The starting design is an 83-residue minibinder that rests two helices against its target, steroid delta-isomerase from Actinomycetes.

Target sequence: MTHTAEITRDIAVSAVTRYLEAIARASSSAEIAALYADGATLEDPVGSDPVRGRDAIAEFFGPLTQARRETELLGFRHSGSAAAFHFRVRTYTPDGVVEIEPFDVMTFTAEGLITSAKAYWSPDDVRIV

Starting binder sequence: SREYAEKVKDLARELFARRREDIKKEGKYDRASLEIEPADKGKYNIKVKLYRGGDVKKVIRTKKTPEEVIEFMALELPKISAQ

The predicted pose of the binder on its target:
């Protein structure tokens, strides 16, 4: 049986916390992309073509960093080299607040860099308040 | 997948309805229209027309993921329509 190296719960909690803080507060998408390991993958939402590598991930997050945002962790589980978590993102736009509460599964390096991220949500999960 | 695409389009239309009301208030354009259609697997093409008198400004985005559709409608379009 093949398995990835384990990380501690503290490392996983710290990595997820840094991610949610970056989503909320980063002034550039490069700051968000820096949380990913070289060669990392992102599926957001799951079912879309994977985004691969830091440059593509920075491009993916580019528009997000141009608006006021808030994040909140709603649930968290750690196992092995992975975390599964449920969180809320509110994006403040000229035409309303766009709110989504995805579930993510992430895997990490021993140092807490994201190696893969899968975001579970669909259009039904998006609210405009 | 066809149902999924209709849900992406419905979400874009909801954001657009709000944007269209703000466009009227802002006064740069007198009306606007949205076209959104599936493209490649899981991607969407967006065309917005902004009308001023007899003139039209076309804003086209192609091969956008659902999250990119939301971001365009919520964040990019407001900036574009204010010009």
């Amino acid at each position: 049986m093949t398995h990835t190296a384990e990380i501690t719960r503290d490392i996983a909690v710290s990595a997820v916390t840094r991610y949610l803080e970056a989503i909320a507060r980063a002034s550039s998408s490069a700051e968000i992309a820096a949380l990913y390991a070289d060669g990392a993958t992102l599926e957001d939402p799951v079912g879309s073509d994977p985004v691969r590598g830091r440059d593509a991930i920075a491009e993916f997050f580019g528009p997000l960093t141009q608006a006021r945002r808030e994040t909140e962790l709603l649930g968290f589980r750690h196992s092995g080299s992975a975390a599964a978590f449920h969180f809320r993102v509110r994006t403040y736009t000229p035409d309303g607040v766009v709110e989504i509460e995805p579930f993510d599964v992430m895997t990490f390096t021993a140092e807490g860099l994201i190696t893969s991220a899968k975001a579970y949500w669909s259009p039904d999960d998006v609210r405009i308040v | 997948s066809r149902e999924y695409a209709e849900k992406v389009k419905d979400l874009a239309r909801e954001l657009f309805a709000r944007r269209r009301e703000d466009i009227k208030k802002e006064g740069k354009y007198d009306r606007a229209s949205l076209e959104i259609e599936p493209a490649d697997k899981g991607k969407y093409n967006i065309k917005v027309k902004l009308y001023r008198g007899g003139d039209v400004k076309k804003v086209i985005r192609t091969k956008k993921t659902p999250e990119e559709v939301i971001e365009f409608m919520a964040l990019e379009l407001p900036k574009i329509s204010a010009q």

The binder's first helix runs along the target from Ser122 to Ile128 and reaches the loop carrying Asp95. Its second helix lies across the target's Phe60, Pro63, Thr93 and Trp121. All structures and binding outcomes here come from computation rather than experiment.

What does R19F do in the binder's first helix? It is predicted to impair binding severely. Arg19 lies against the target's Asp95 and forms a salt bridge with it, which phenylalanine cannot do. The mutant has no reliable modelled placement, so blaming the lost charge pair is an inference.

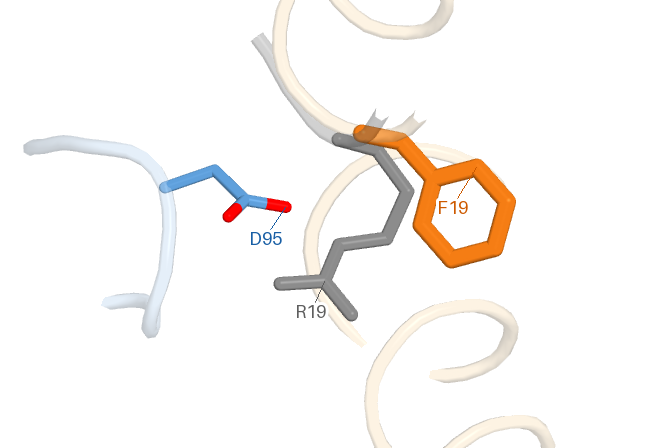
R19F overlaid on the earlier design's pose, with the old side chain in gray, the new one in orange and the target's Asp95 in blue. Throughout, dashed lines are the polar contacts of just the one model drawn; the text goes by what most predictions agree on, which may be fewer bonds.

How does R18Y fare next door? This mutant is also far less likely to bind than the start, by the model. The binder's Arg18 touches the target's Ile128 and hydrogen-bonds to the backbones of Asp95 and Ile128. A stiff tyrosine probably cannot span those sites, though the model leaves the mutant's position uncertain.

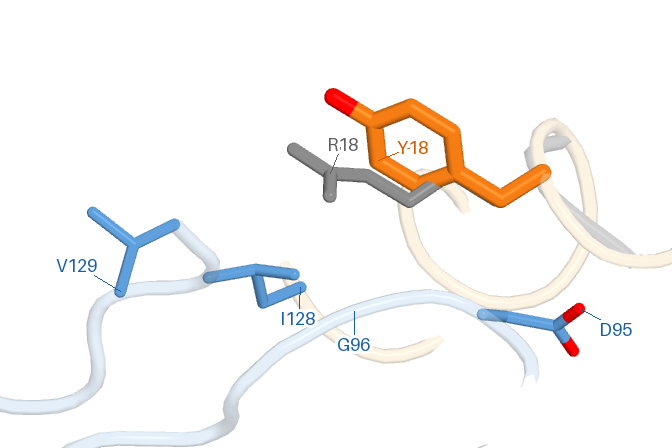
R18Y overlaid on the earlier design's pose, near the target's Asp95, Gly96, Ile128 and Val129.

What about E67F, in the second helix? It brings a large predicted gain and becomes the best design so far. The binder's Glu67 sits against the target's Phe60 and Trp121, with its negative charge close to that of Asp44. Phenylalanine keeps the aromatic neighbours and drops the charge, which probably relieves repulsion and suits this greasy patch.

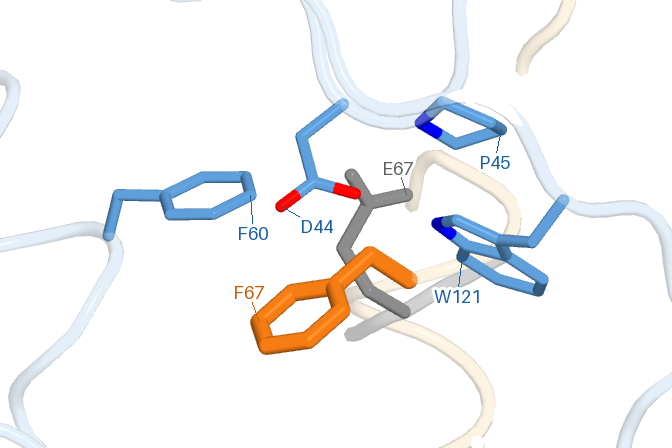
E67F among the target's Asp44, Pro45, Phe60 and Trp121.

With Phe67 carried forward, what does F67V do? Predicted binding is about the same, and phenylalanine stays. Valine still reaches the target's Phe60 and Trp121, suggesting that the earlier gain owes more to replacing the acid with something nonpolar than to adding a ring.

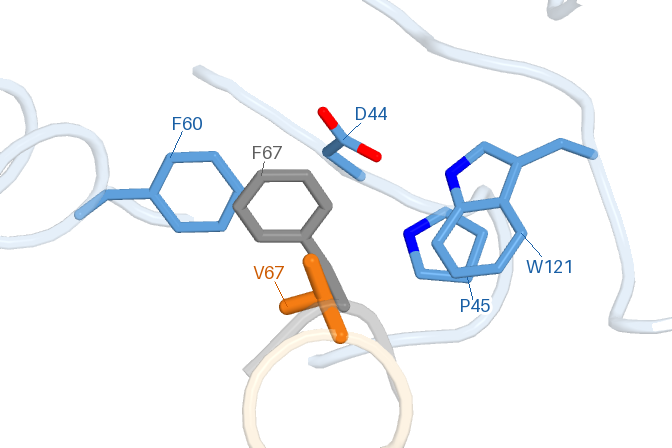
F67V beside the target's Asp44, Pro45, Phe60 and Trp121.

And F67I? This substitution is predicted to impair binding. Isoleucine holds on to the target's Trp121 but loses Phe60, which phenylalanine and valine each touch. Fit therefore seems to matter here along with hydrophobicity.

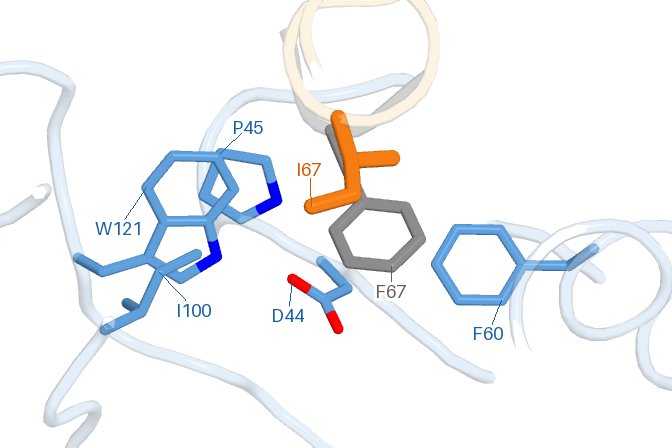
F67I with the target's Asp44, Pro45, Phe60, Ile100 and Trp121.

Back in the first helix, what comes of R18V? The result is a large predicted loss. Valine touches the target's Asp95 but gives up arginine's backbone hydrogen bonds and its contact with Ile128. Taken with the tyrosine mutant, this points to a need for arginine's reach and hydrogen-bond donors.

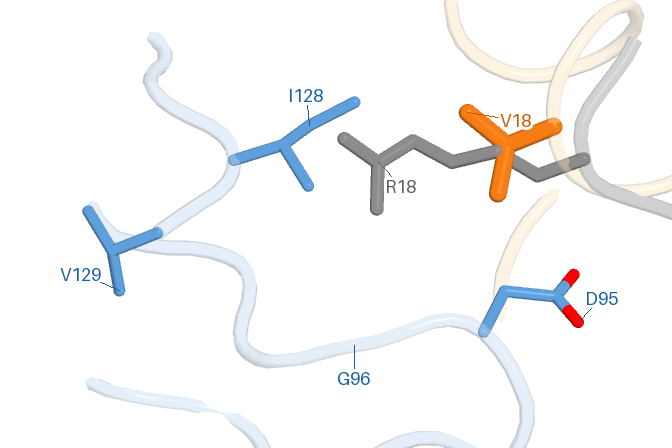
R18V near the target's Asp95, Gly96, Ile128 and Val129.

How does the binder take E14W? By the model, it becomes far less likely to bind. Its Glu14 rests against the target's Ile128, and tryptophan may be too bulky for that spot. The mutant cannot be placed with confidence, so the cause remains open.

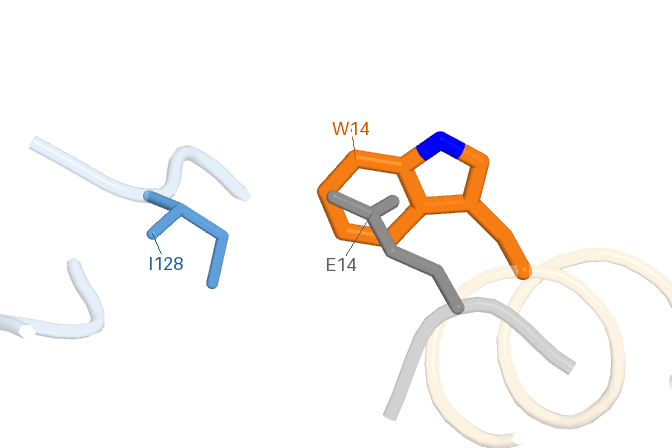
E14W next to the target's Ile128.

What happens with L11T, one helical turn away? It is predicted to impair binding. Like the binder's Leu11, threonine touches the target's Pro123 and Val126, and it adds a hydrogen bond to the Pro123 backbone. Contacts elsewhere disappear, however, including the bond from the binder's Arg18 to the Ile128 backbone. The shorter, polar side chain may seat the helix differently.

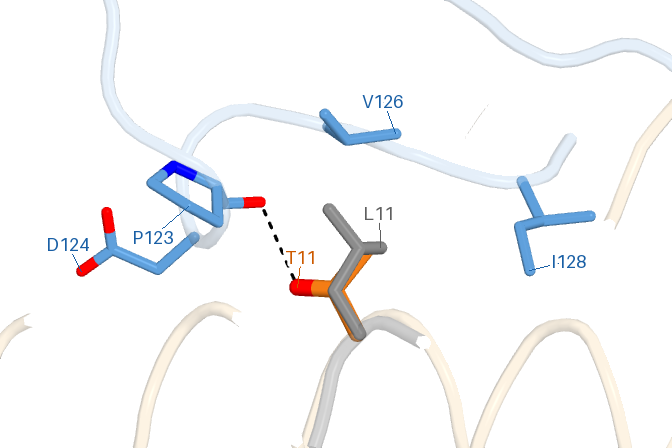
L11T with the target's Pro123, Asp124, Val126 and Ile128.

Does M73L, in the second helix, make a difference? It is predicted to improve binding, and it joins E67F in the best design so far. Neither methionine nor leucine makes lasting contact with the target here, although the binder's Tyr4 regains a contact with the target's Ser122 that was lost with E67F. The benefit may be indirect, perhaps through the binder's own packing.

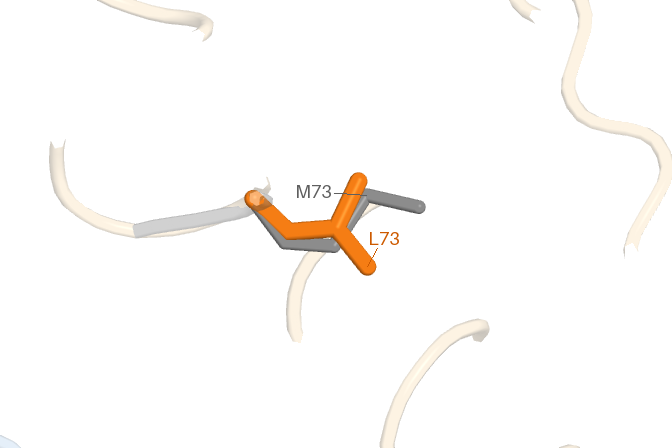
M73L, with no target residue close enough to be drawn.

What is the effect of K79S, farther along that helix? The mutant is less likely to bind, by the model. The binder's Lys79 only grazes the target's Gln66, and serine has no stable partner. Elsewhere, the binder's Thr65, Phe67 and Glu68 lose touch with the target's Ser48, Phe61 and Phe60, respectively, but the local contacts do not explain why.

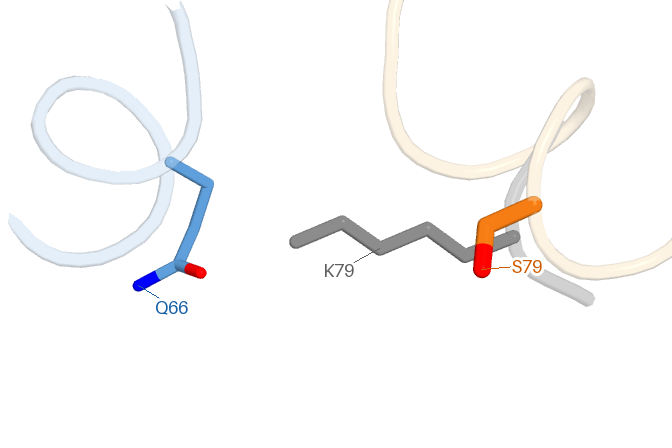
K79S near the target's Gln66.

How about T65E, in the loop before the second helix? It gives a large predicted loss. The binder's Thr65 nestles against the target's Ser48, whereas glutamate brings a negative charge close to Asp49. Repulsion is a plausible cause, and the binder's Lys41 and Pro66 also part from the target's Asp49 and Pro45.

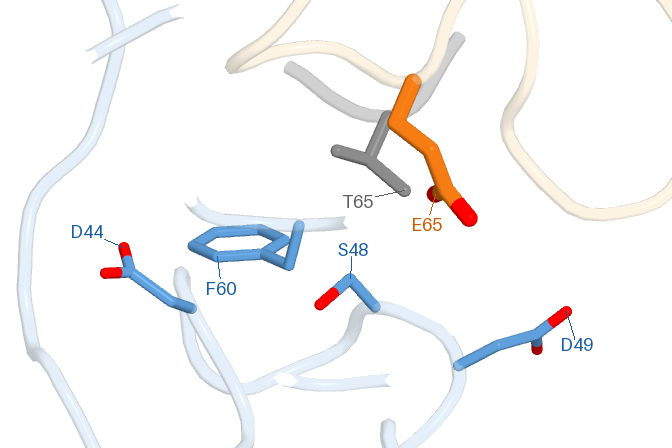
T65E among the target's Asp44, Ser48, Asp49 and Phe60.

What does P66M do at the start of the second helix? It is predicted to impair binding sharply. The binder's Pro66 sits against the target's Pro45, while methionine reaches to Trp121 and Pro123 instead, and nearby contacts with the target's Ser48 and Asp49 vanish. Compact, rigid proline may help hold this corner against the target's loop.

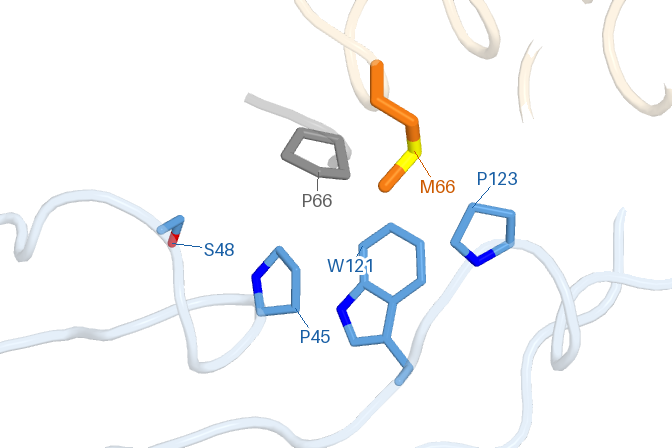
P66M with the target's Pro45, Ser48, Trp121 and Pro123.

Where does E71M lead? It yields a predicted gain and is carried forward with E67F and M73L. The binder's Glu71 touches the target's Pro63 and hydrogen-bonds to the Leu64 backbone. Methionine trades that bond for nonpolar contact with Pro63 and Leu64, and the binder's Phe67 now reaches the target's Ile100. A flexible, greasy side chain appears to suit this hydrophobic stretch of helix.

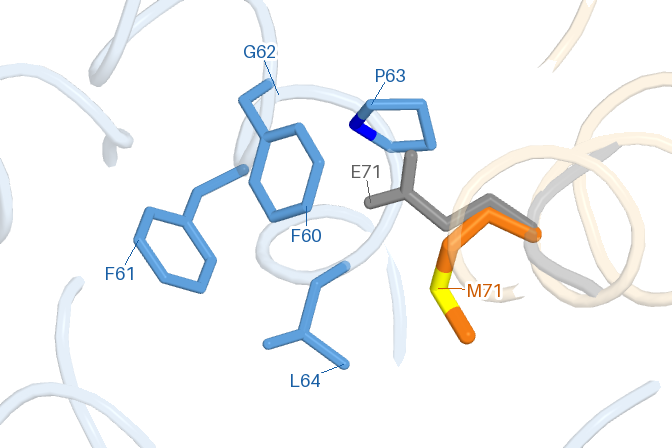
E71M beside the target's Phe60, Phe61, Pro63 and Leu64.

Does E68N shift the balance? Predicted binding is essentially unchanged, so Glu68 stays in the binder. Glutamate leans on the target's Phe60, while asparagine hydrogen-bonds to its backbone. Other contacts come and go, and the new bond brings no evident net benefit.

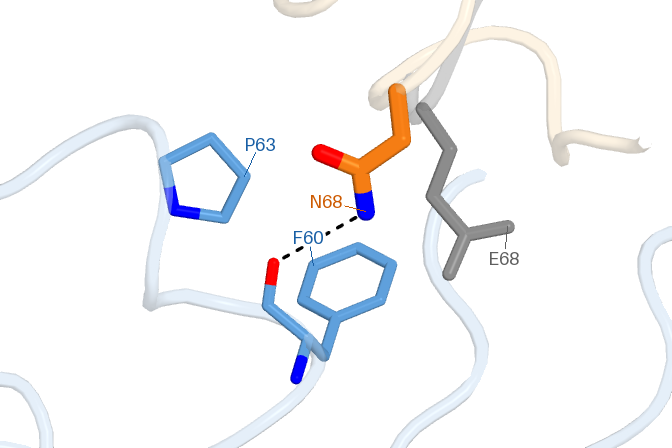
E68N near the target's Phe60 and Pro63.

What of V8F, in the first helix? The mutant is about as likely to bind as the best design so far, by the model, and is not kept. Either side chain touches the target's Pro123, and the larger ring finds no additional partner of its own.

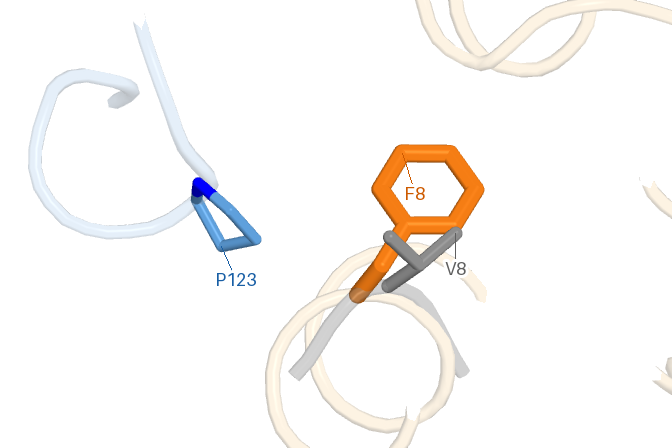
V8F next to the target's Pro123.

How does P66H turn out? It is a predicted loss. Histidine keeps proline's contact with the target's Pro45 and adds Trp121, Ser122 and Pro123, while the binder's Phe67 loses the target's Phe61. As with methionine, touching more of the target does not help, which suggests that proline's shape or rigidity is what counts.

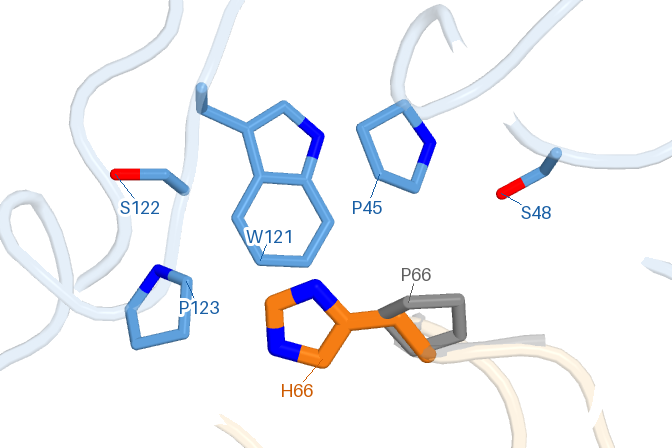
P66H among the target's Pro45, Ser48, Trp121, Ser122 and Pro123.

What does K79A change? Predicted binding holds about level, and the binder keeps Lys79. Alanine gives up the faint brush with the target's Gln66, so that contact seems dispensable. The earlier loss with serine, which came before E71M was added, probably has another cause.

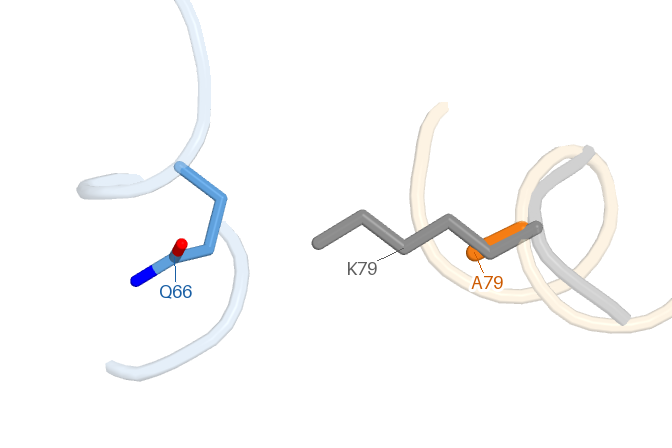
K79A near the target's Gln66.

What happens with A74G, in the second helix? It makes no clear difference to predicted binding and is not adopted. The binder's Ala74 rests on the target's Thr93, whereas glycine only skims Thr93 and Pro94. The methyl group appears to contribute little.

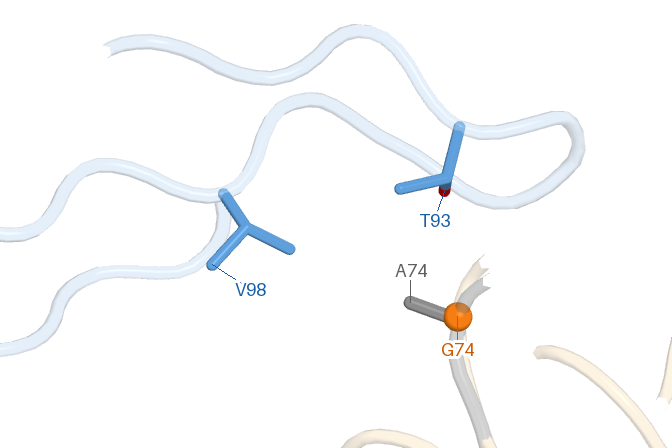
A74G with the target's Thr93 and Val98.

The best design overall is E67F+E71M+M73L. By the model, it is far more likely to bind than the start, and its interface is predicted with confidence.

Final binder sequence: SREYAEKVKDLARELFARRREDIKKEGKYDRASLEIEPADKGKYNIKVKLYRGGDVKKVIRTKKTPFEVIMFLALELPKISAQ

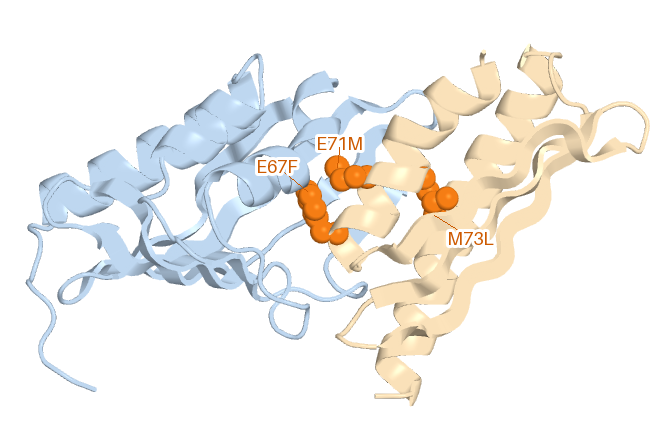
The whole final complex, with the target in pale blue, the binder in pale orange and the side chains changed by E67F+E71M+M73L as orange spheres.

For this target, the predictions favor a binder that pairs polar anchors on its first helix with a nonpolar face on its second. On the first helix, that means Arg18 for the target's Asp95 and Ile128 backbones, Arg19 for the charge of Asp95, and Leu11 against Pro123 and Val126. On the second, position 67 does best with a nonpolar side chain that meets the target's Phe60 and Trp121, as phenylalanine and valine do. Methionine is favored at binder position 71, against the target's Pro63 and Leu64, along with proline at 66 and, apparently indirectly, leucine at 73. Binder positions 8, 68 and 74 tolerate the substitutions tried, and 79 accepts alanine but fares worse with serine.

The predictions disfavor acids at binder positions 65 and 67, close to the target's Asp49 and Asp44. They also weigh against replacing either anchoring arginine, swapping Pro66 for a bulkier residue, or placing threonine at 11, tryptophan at 14 or isoleucine at 67.